The surface that the binder covered was mostly helical, with exposed hydrophobic side chains lying among lysines, arginines and some acidic residues. It belonged to an RNA polymerase sigma-70 region 2 domain-containing protein from Mycoplasmatota, and the design was a three-helix minibinder of 68 residues.

Target sequence: MDFRNYNDYEIIDFIKQGNEEALQLMIDKYRYLIAKKIASFNLTEEFDDFFQEGLLVLYRSVLKFDDSRVKTFTRYFEMNLEHHLISAIRKKTRKLKFNIERLPMLYGDAICESRSEYYSEDEIRAVIHVLSELEKRIFDRRFIQNHDVKEIAEIEAIDVKTVYNAIERIRKKIKLHLDT

Starting binder: MSRQDQVLQAAMTFLNIYRLLFPGDDEDAMTEEQREEEARVLRGAIKAASEGPEALRAYAREQLAKYQ

All structures and effects were computed, not measured by experiment. Each trial mutated the best binder so far, the parent, and mutations were carried forward only if they improved predicted binding.

The first trial, p.Arg57Ile, replaced a helix 3 arginine that rested against target Glu117. Given this mutation, the variant was expected to fall far short of the parent in binding. It could not be placed reliably on the target, so there were no new contacts to interpret. The site may need a long, polar side chain.

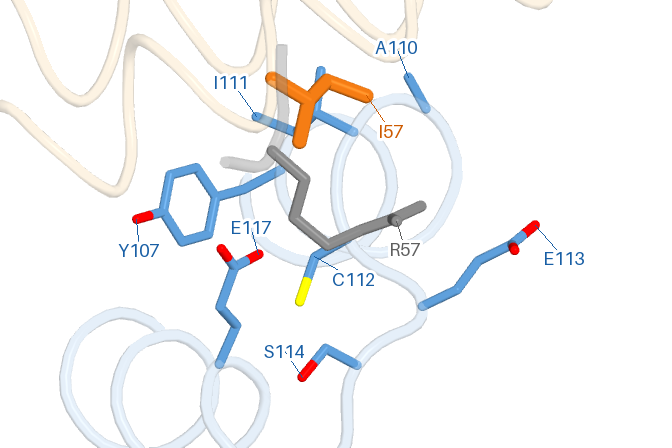
The p.Arg57Ile variant laid onto the parent's pose near target Tyr107, Ile111 and Glu117, with the old side chain gray, the new one orange and target residues blue. In every panel, a dashed line is a polar contact in that particular model; some don't hold up in repeat predictions, and the text doesn't count them.

In p.Met12Gly + p.Leu15Phe, on helix 1, the methionine had lain against target Ile89 and Arg90, while the leucine had only grazed Arg90. For this pair, predicted binding was far lower. No dependable pose emerged. Glycine strips away packing surface and tends to weaken helices, but its effect could not be separated from that of the bulkier phenylalanine.

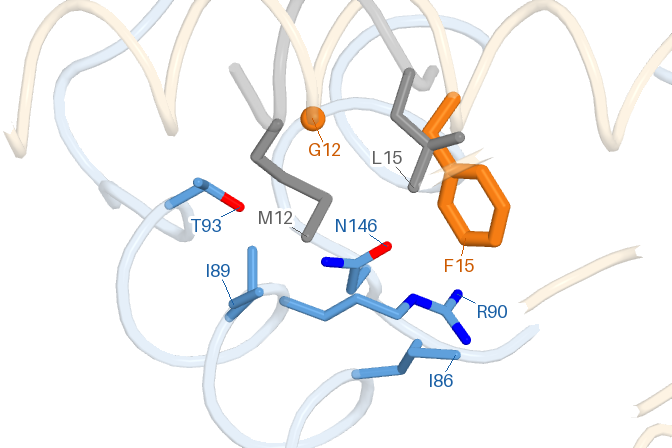
The p.Met12Gly + p.Leu15Phe pair beside target Ile89, Arg90 and Thr93.

Next, p.Gln9Leu changed a helix 1 glutamine nestled against target Thr93, Leu96 and Phe98. Modelled binding strength seemed higher than the parent's, and the variant became the new parent. Leucine kept those neighbours and added target Leu106, probably because a nonpolar side chain suited this greasy patch better than an amide.

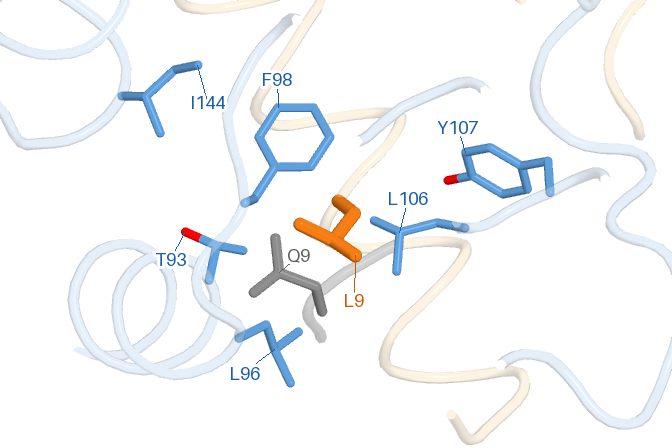
Mutation p.Gln9Leu among target Thr93, Leu96, Phe98 and Leu106.

Earlier in that helix, p.Asp5His + p.Val7Ile replaced an aspartate salt-bridged to target Lys92 and a valine touching target Asn42. Following these mutations, the complex showed essentially unchanged computed binding. Both new residues made only glancing contact, suggesting that the salt bridge was dispensable.

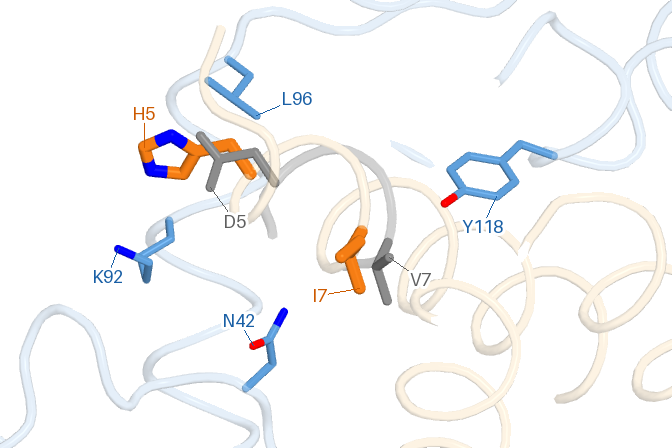
The p.Asp5His + p.Val7Ile pair near target Asn42, Lys92 and Leu96.

With p.Glu32Ala + p.Leu64Ile, the trial altered a helix 2 glutamate that paired with target Lys71 and touched Met79, and a helix 3 leucine on target Leu178. Were the binder to take on both, the predicted result would be a loss of binding. Isoleucine still reached Leu178, whereas alanine hardly met either partner. The missing salt bridge was a plausible cause, though it was not tested alone.

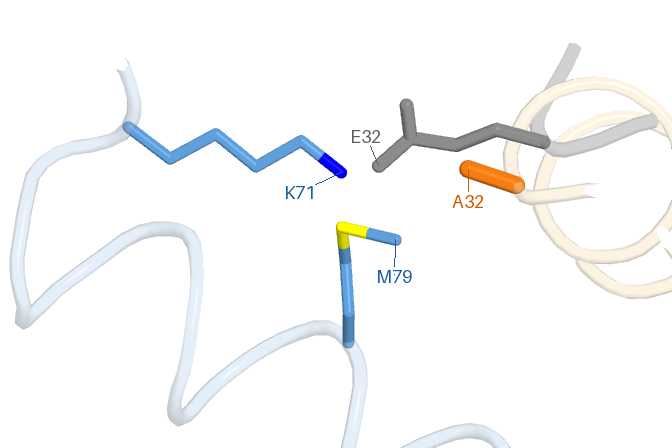
Mutation p.Glu32Ala opposite target Lys71 and Met79.

The trial of p.Met12Asn returned to the methionine, which in this parent touched target Ile89, Arg90 and Thr93. Given asparagine, the variant was expected to bind less well than the parent. It hydrogen-bonded to Thr93 but no longer leaned on Arg90, and the new bond apparently did not repay the lost nonpolar surface.

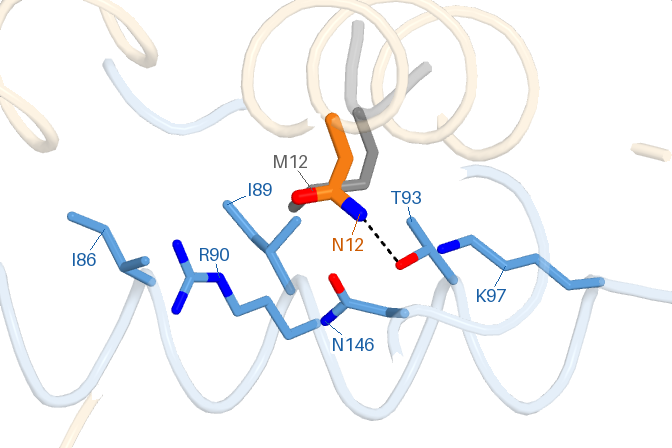
Mutation p.Met12Asn beside target Ile89, Arg90 and Thr93.

Then p.Met12Asp put a negative charge where methionine had met those same target residues. For this mutation, modelled binding was lower. Aspartate formed salt bridges with target Arg90 and Lys97 and a hydrogen bond with Thr93, but gave up Ile89. Hydrophobic packing seemed worth more here than charge pairing, perhaps because a carboxylate is costly to pull out of water.

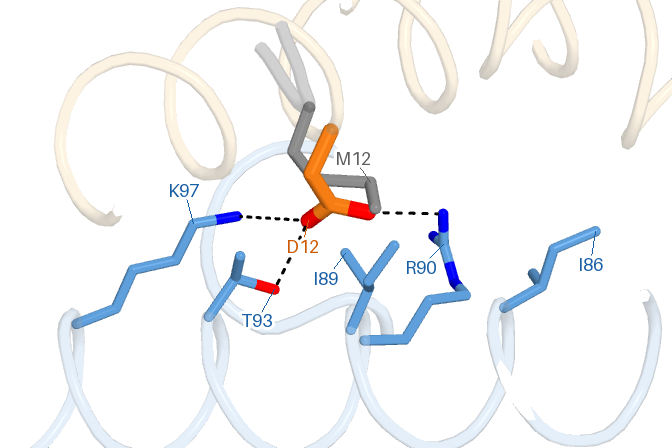
Mutation p.Met12Asp with target Ile89, Arg90, Thr93 and Lys97.

In p.Leu15Asn, the helix 1 leucine that brushed target Arg90 was changed alone. Predicted binding strength seemed far below the parent's. Asparagine brushed Arg90 too, so the local contacts did not explain the drop. Binder Leu9 lost touch with target Leu96, and I suspect that the original leucine helped to support the binder's fold.

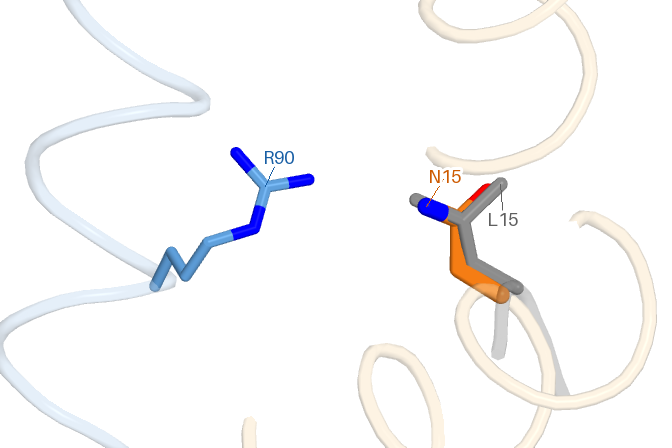
Mutation p.Leu15Asn next to target Arg90.

The mutation p.Gln6Glu added a charge at a helix 1 position with no persistent target contact. Following it, the complex showed about the same predicted binding. Glutamate found no lasting partner either, which probably explained the indifference.

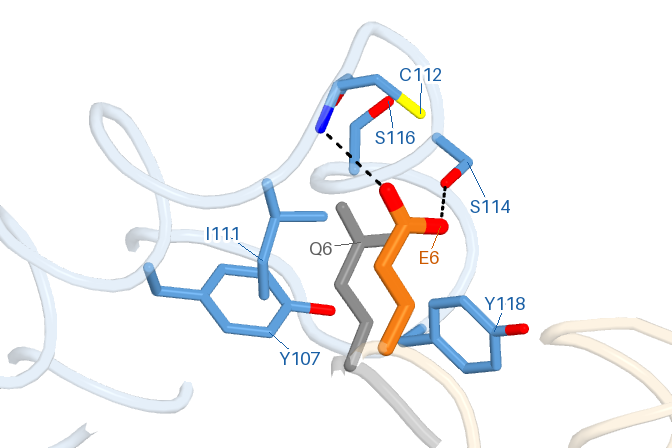
Mutation p.Gln6Glu with target Tyr107, Ile111 and Tyr118.

That free glutamine changed again in p.Gln6Asn + p.Leu8Val, along with a leucine lying against target Ile89 and Lys92. Were the binder to adopt the pair, a loss of binding would be expected. Asparagine reached target Leu106, while valine kept Ile89 but lost Lys92. Valine's shorter reach and poorer fit to a helix may have mattered, although neither mutation was isolated.

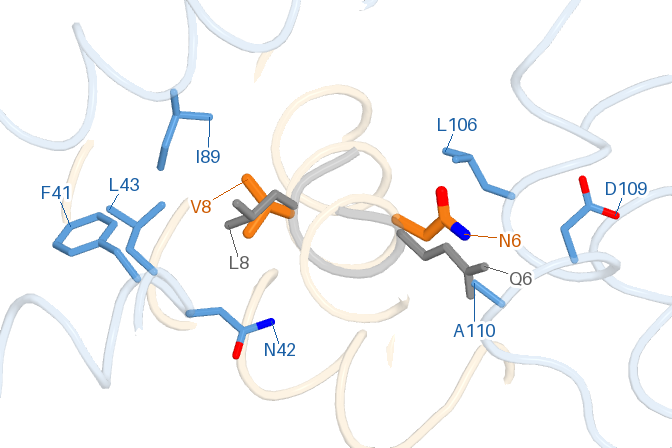
The p.Gln6Asn + p.Leu8Val pair near target Phe41, Ile89 and Leu106.

At the start of helix 1, p.Arg3Leu replaced an arginine hydrogen-bonded to target Tyr118. Given this mutation, the variant was expected to roughly equal the parent in binding. Leucine made no consistent contact, so the bond had probably contributed little.

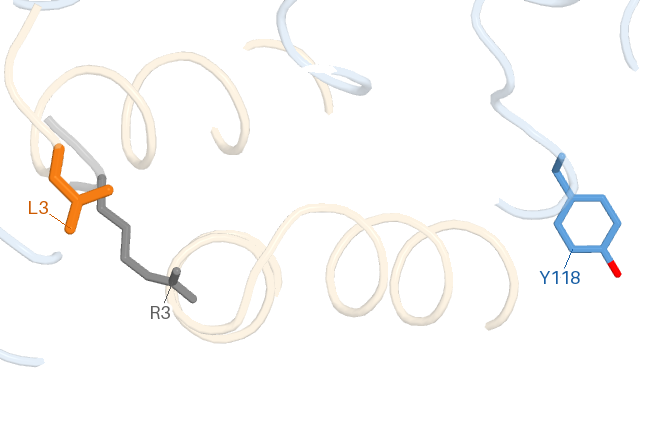
Mutation p.Arg3Leu near target Tyr118.

In a binder loop, p.Glu27Asp shortened a glutamate that hydrogen-bonded to target Tyr164. For this change, computed binding held steady. Aspartate lost the bond and merely skimmed target Arg142, suggesting that this side chain bore little load.

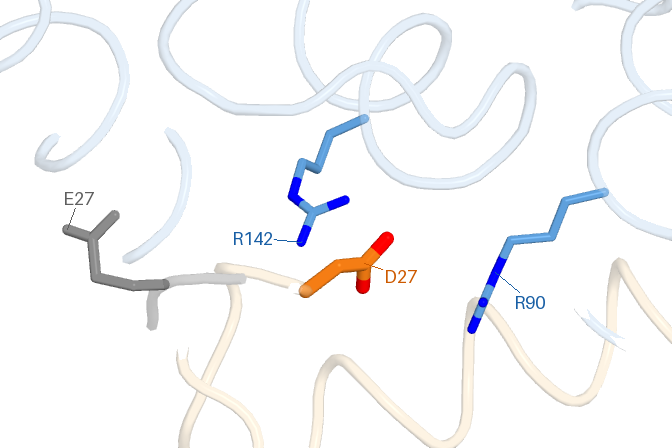
Mutation p.Glu27Asp near target Arg90 and Arg142, with the parent laid onto the new pose.

The trial of p.Ile17Val + p.Leu42Tyr changed a helix 1 isoleucine just touching target Phe139 and a helix 2 leucine seated on target Phe41 and Ile86. Modelled binding strength seemed far lower than the parent's. Valine still grazed Phe139, and tyrosine kept the leucine's partners while adding target Ile89, so these contacts offered no clear explanation. A large ring with a polar tip may have fitted the patch poorly, but the valine could also have contributed.

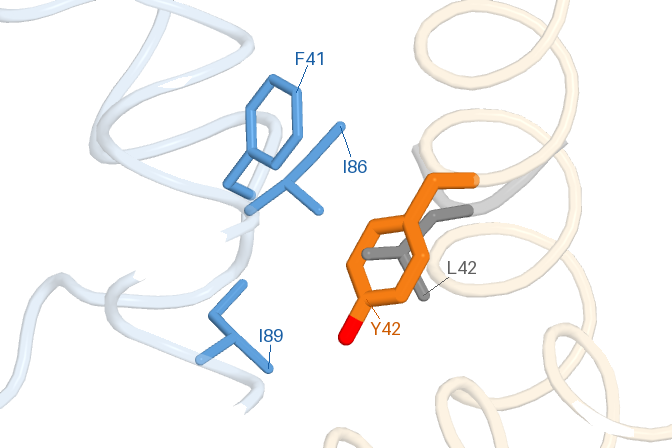
Mutation p.Leu42Tyr against target Phe41, Ile86 and Ile89.

On helix 3, p.Ala60Gln lengthened a residue that had no regular contact with the target. Following this mutation, the complex showed improved predicted binding, and the variant became the parent, retaining p.Gln9Leu. Glutamine hydrogen-bonded to target Tyr119, while binder Ala10 and Ala49 settled against target Tyr118. The longer polar side chain probably bridged a gap that alanine could not.

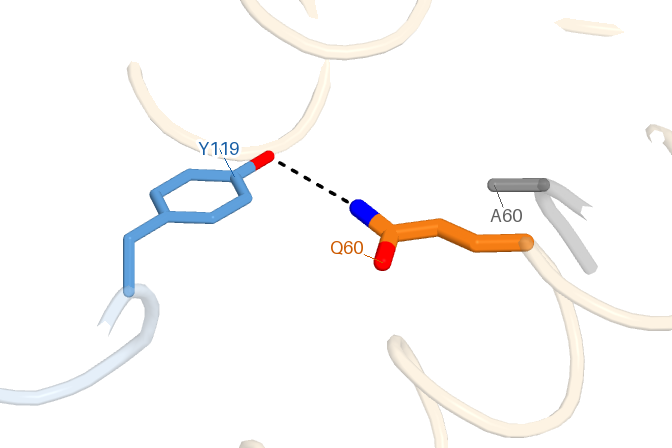
Mutation p.Ala60Gln beside target Tyr119.

In p.Glu38Ile + p.Gln68Trp, the helix 2 glutamate had touched target Ile86 and formed a salt bridge with Arg90, while the terminal glutamine had scarcely reached target Asp179. Were the binder to take on both, the predicted result would be a large loss of binding. Tryptophan met target Leu178, but isoleucine only brushed Ile86, the pose shifted, and binder Gln60 lost its hydrogen bond. Removing the countercharge to Arg90 was one possible cause, and displacement by the tryptophan another.

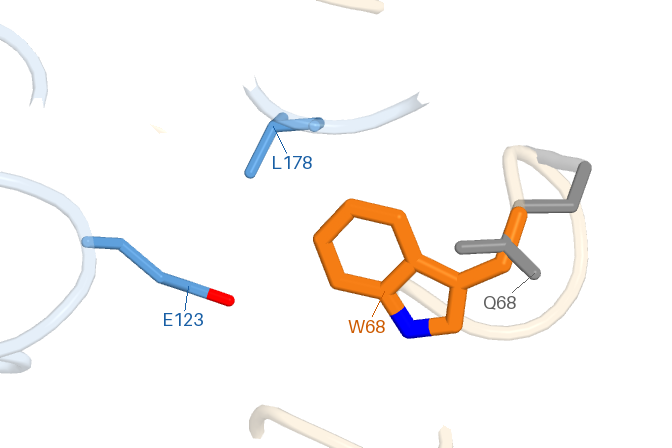
Mutation p.Gln68Trp near target Glu123 and Leu178, with the parent laid onto the new pose.

With p.Met12Leu, another hydrophobic residue replaced the methionine spanning target Ile89, Arg90 and Thr93. Given leucine, the variant was expected to fall short of the parent in binding. It retained Arg90 and Thr93 but missed Ile89. Hydrophobicity alone seemed insufficient, and methionine's long, flexible chain probably let it cover the whole patch.

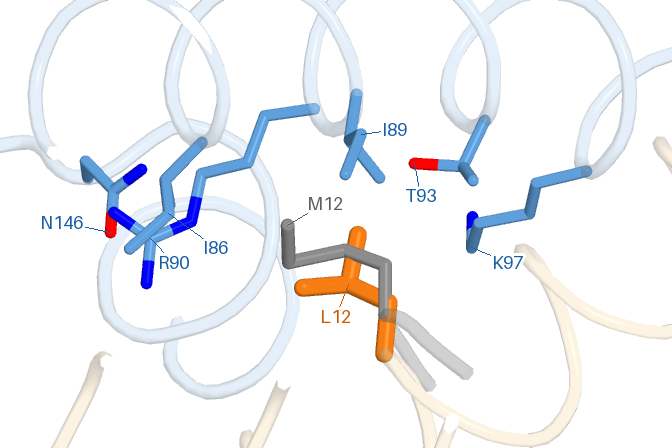
Mutation p.Met12Leu beside target Ile89, Arg90 and Thr93.

The pair p.Thr13Ile + p.Arg43Gln replaced a helix 1 threonine resting on target Tyr119 and a helix 2 arginine that lay on target Phe41, paired with Glu82 and sat close to the positive Lys37. For these mutations, predicted binding was higher, and both passed into the new parent. Isoleucine lodged against target Ile144, while glutamine kept Phe41 and hydrogen-bonded to Lys37, Ser40 and Glu82. Better nonpolar packing, relief of charge repulsion, or both could have accounted for the gain.

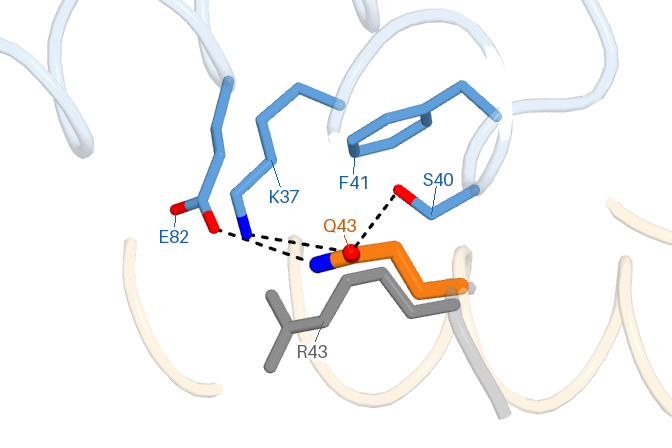
Mutation p.Arg43Gln among target Lys37, Ser40, Phe41 and Glu82.

On helix 1, p.Arg19Lys exchanged an arginine lying near the like-charged target Arg90. Computed binding strength seemed level with the parent's. Lysine left a positive charge in the same neighbourhood, so any repulsion presumably remained.

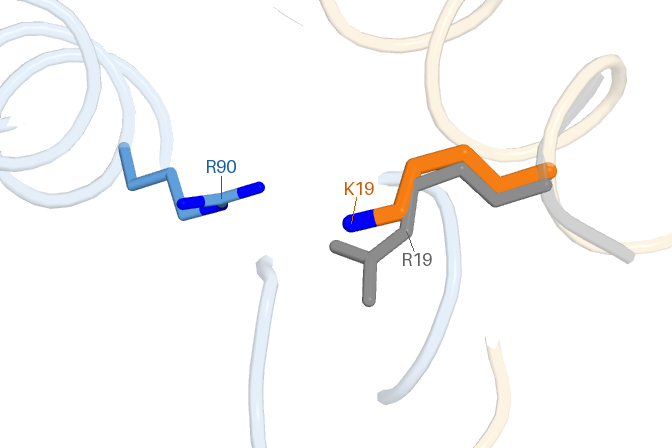
Mutation p.Arg19Lys near target Arg90.

The best design overall carried p.Gln9Leu + p.Thr13Ile + p.Arg43Gln + p.Ala60Gln. It was predicted to bind far better than the starting design, and its interface was modelled with confidence.

Final binder: MSRQDQVLLAAMIFLNIYRLLFPGDDEDAMTEEQREEEARVLQGAIKAASEGPEALRAYQREQLAKYQ

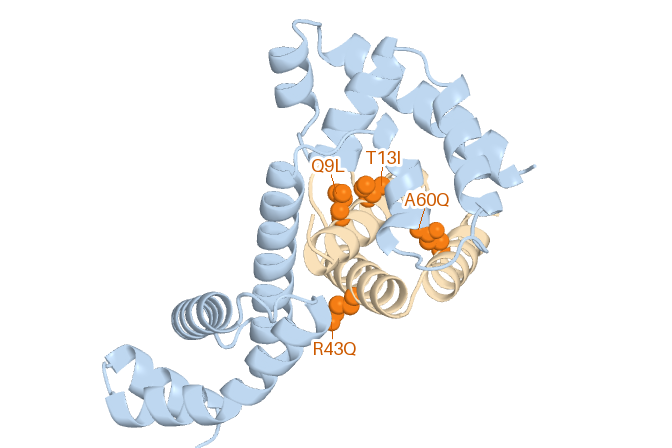
The whole final complex, with the target pale blue, the binder pale orange and side chains that differ from the start as orange spheres.

For this target, the predictions favored a hydrophobic face on binder helix 1. Leu9 covered target Leu96, Phe98 and Leu106, while Leu8 and Met12 met target Ile89, and Met12 outdid asparagine, aspartate and leucine. Binder Leu15 and Arg57 were also worth keeping, although their contacts did not show why. Glutamine was preferred to alanine at binder position 60, even though its bond to target Tyr119 did not appear in the final interface.

On the weaker evidence of paired mutations, the predictions favored binder Ile13 against target Ile144, Leu42 against target Phe41 and Ile86, a neutral Gln43 between target Lys37 and Glu82, and glutamates at binder positions 32 and 38 facing target Lys71 and Arg90. Binder positions 3, 5, 6, 7, 19 and 27 each tolerated a substitution without benefit. The changes they disfavored were shortening the central hydrophobic side chains or making them polar, even in exchange for salt bridges, and probably enlarging Leu42 or removing the acids that met the target's positive charges.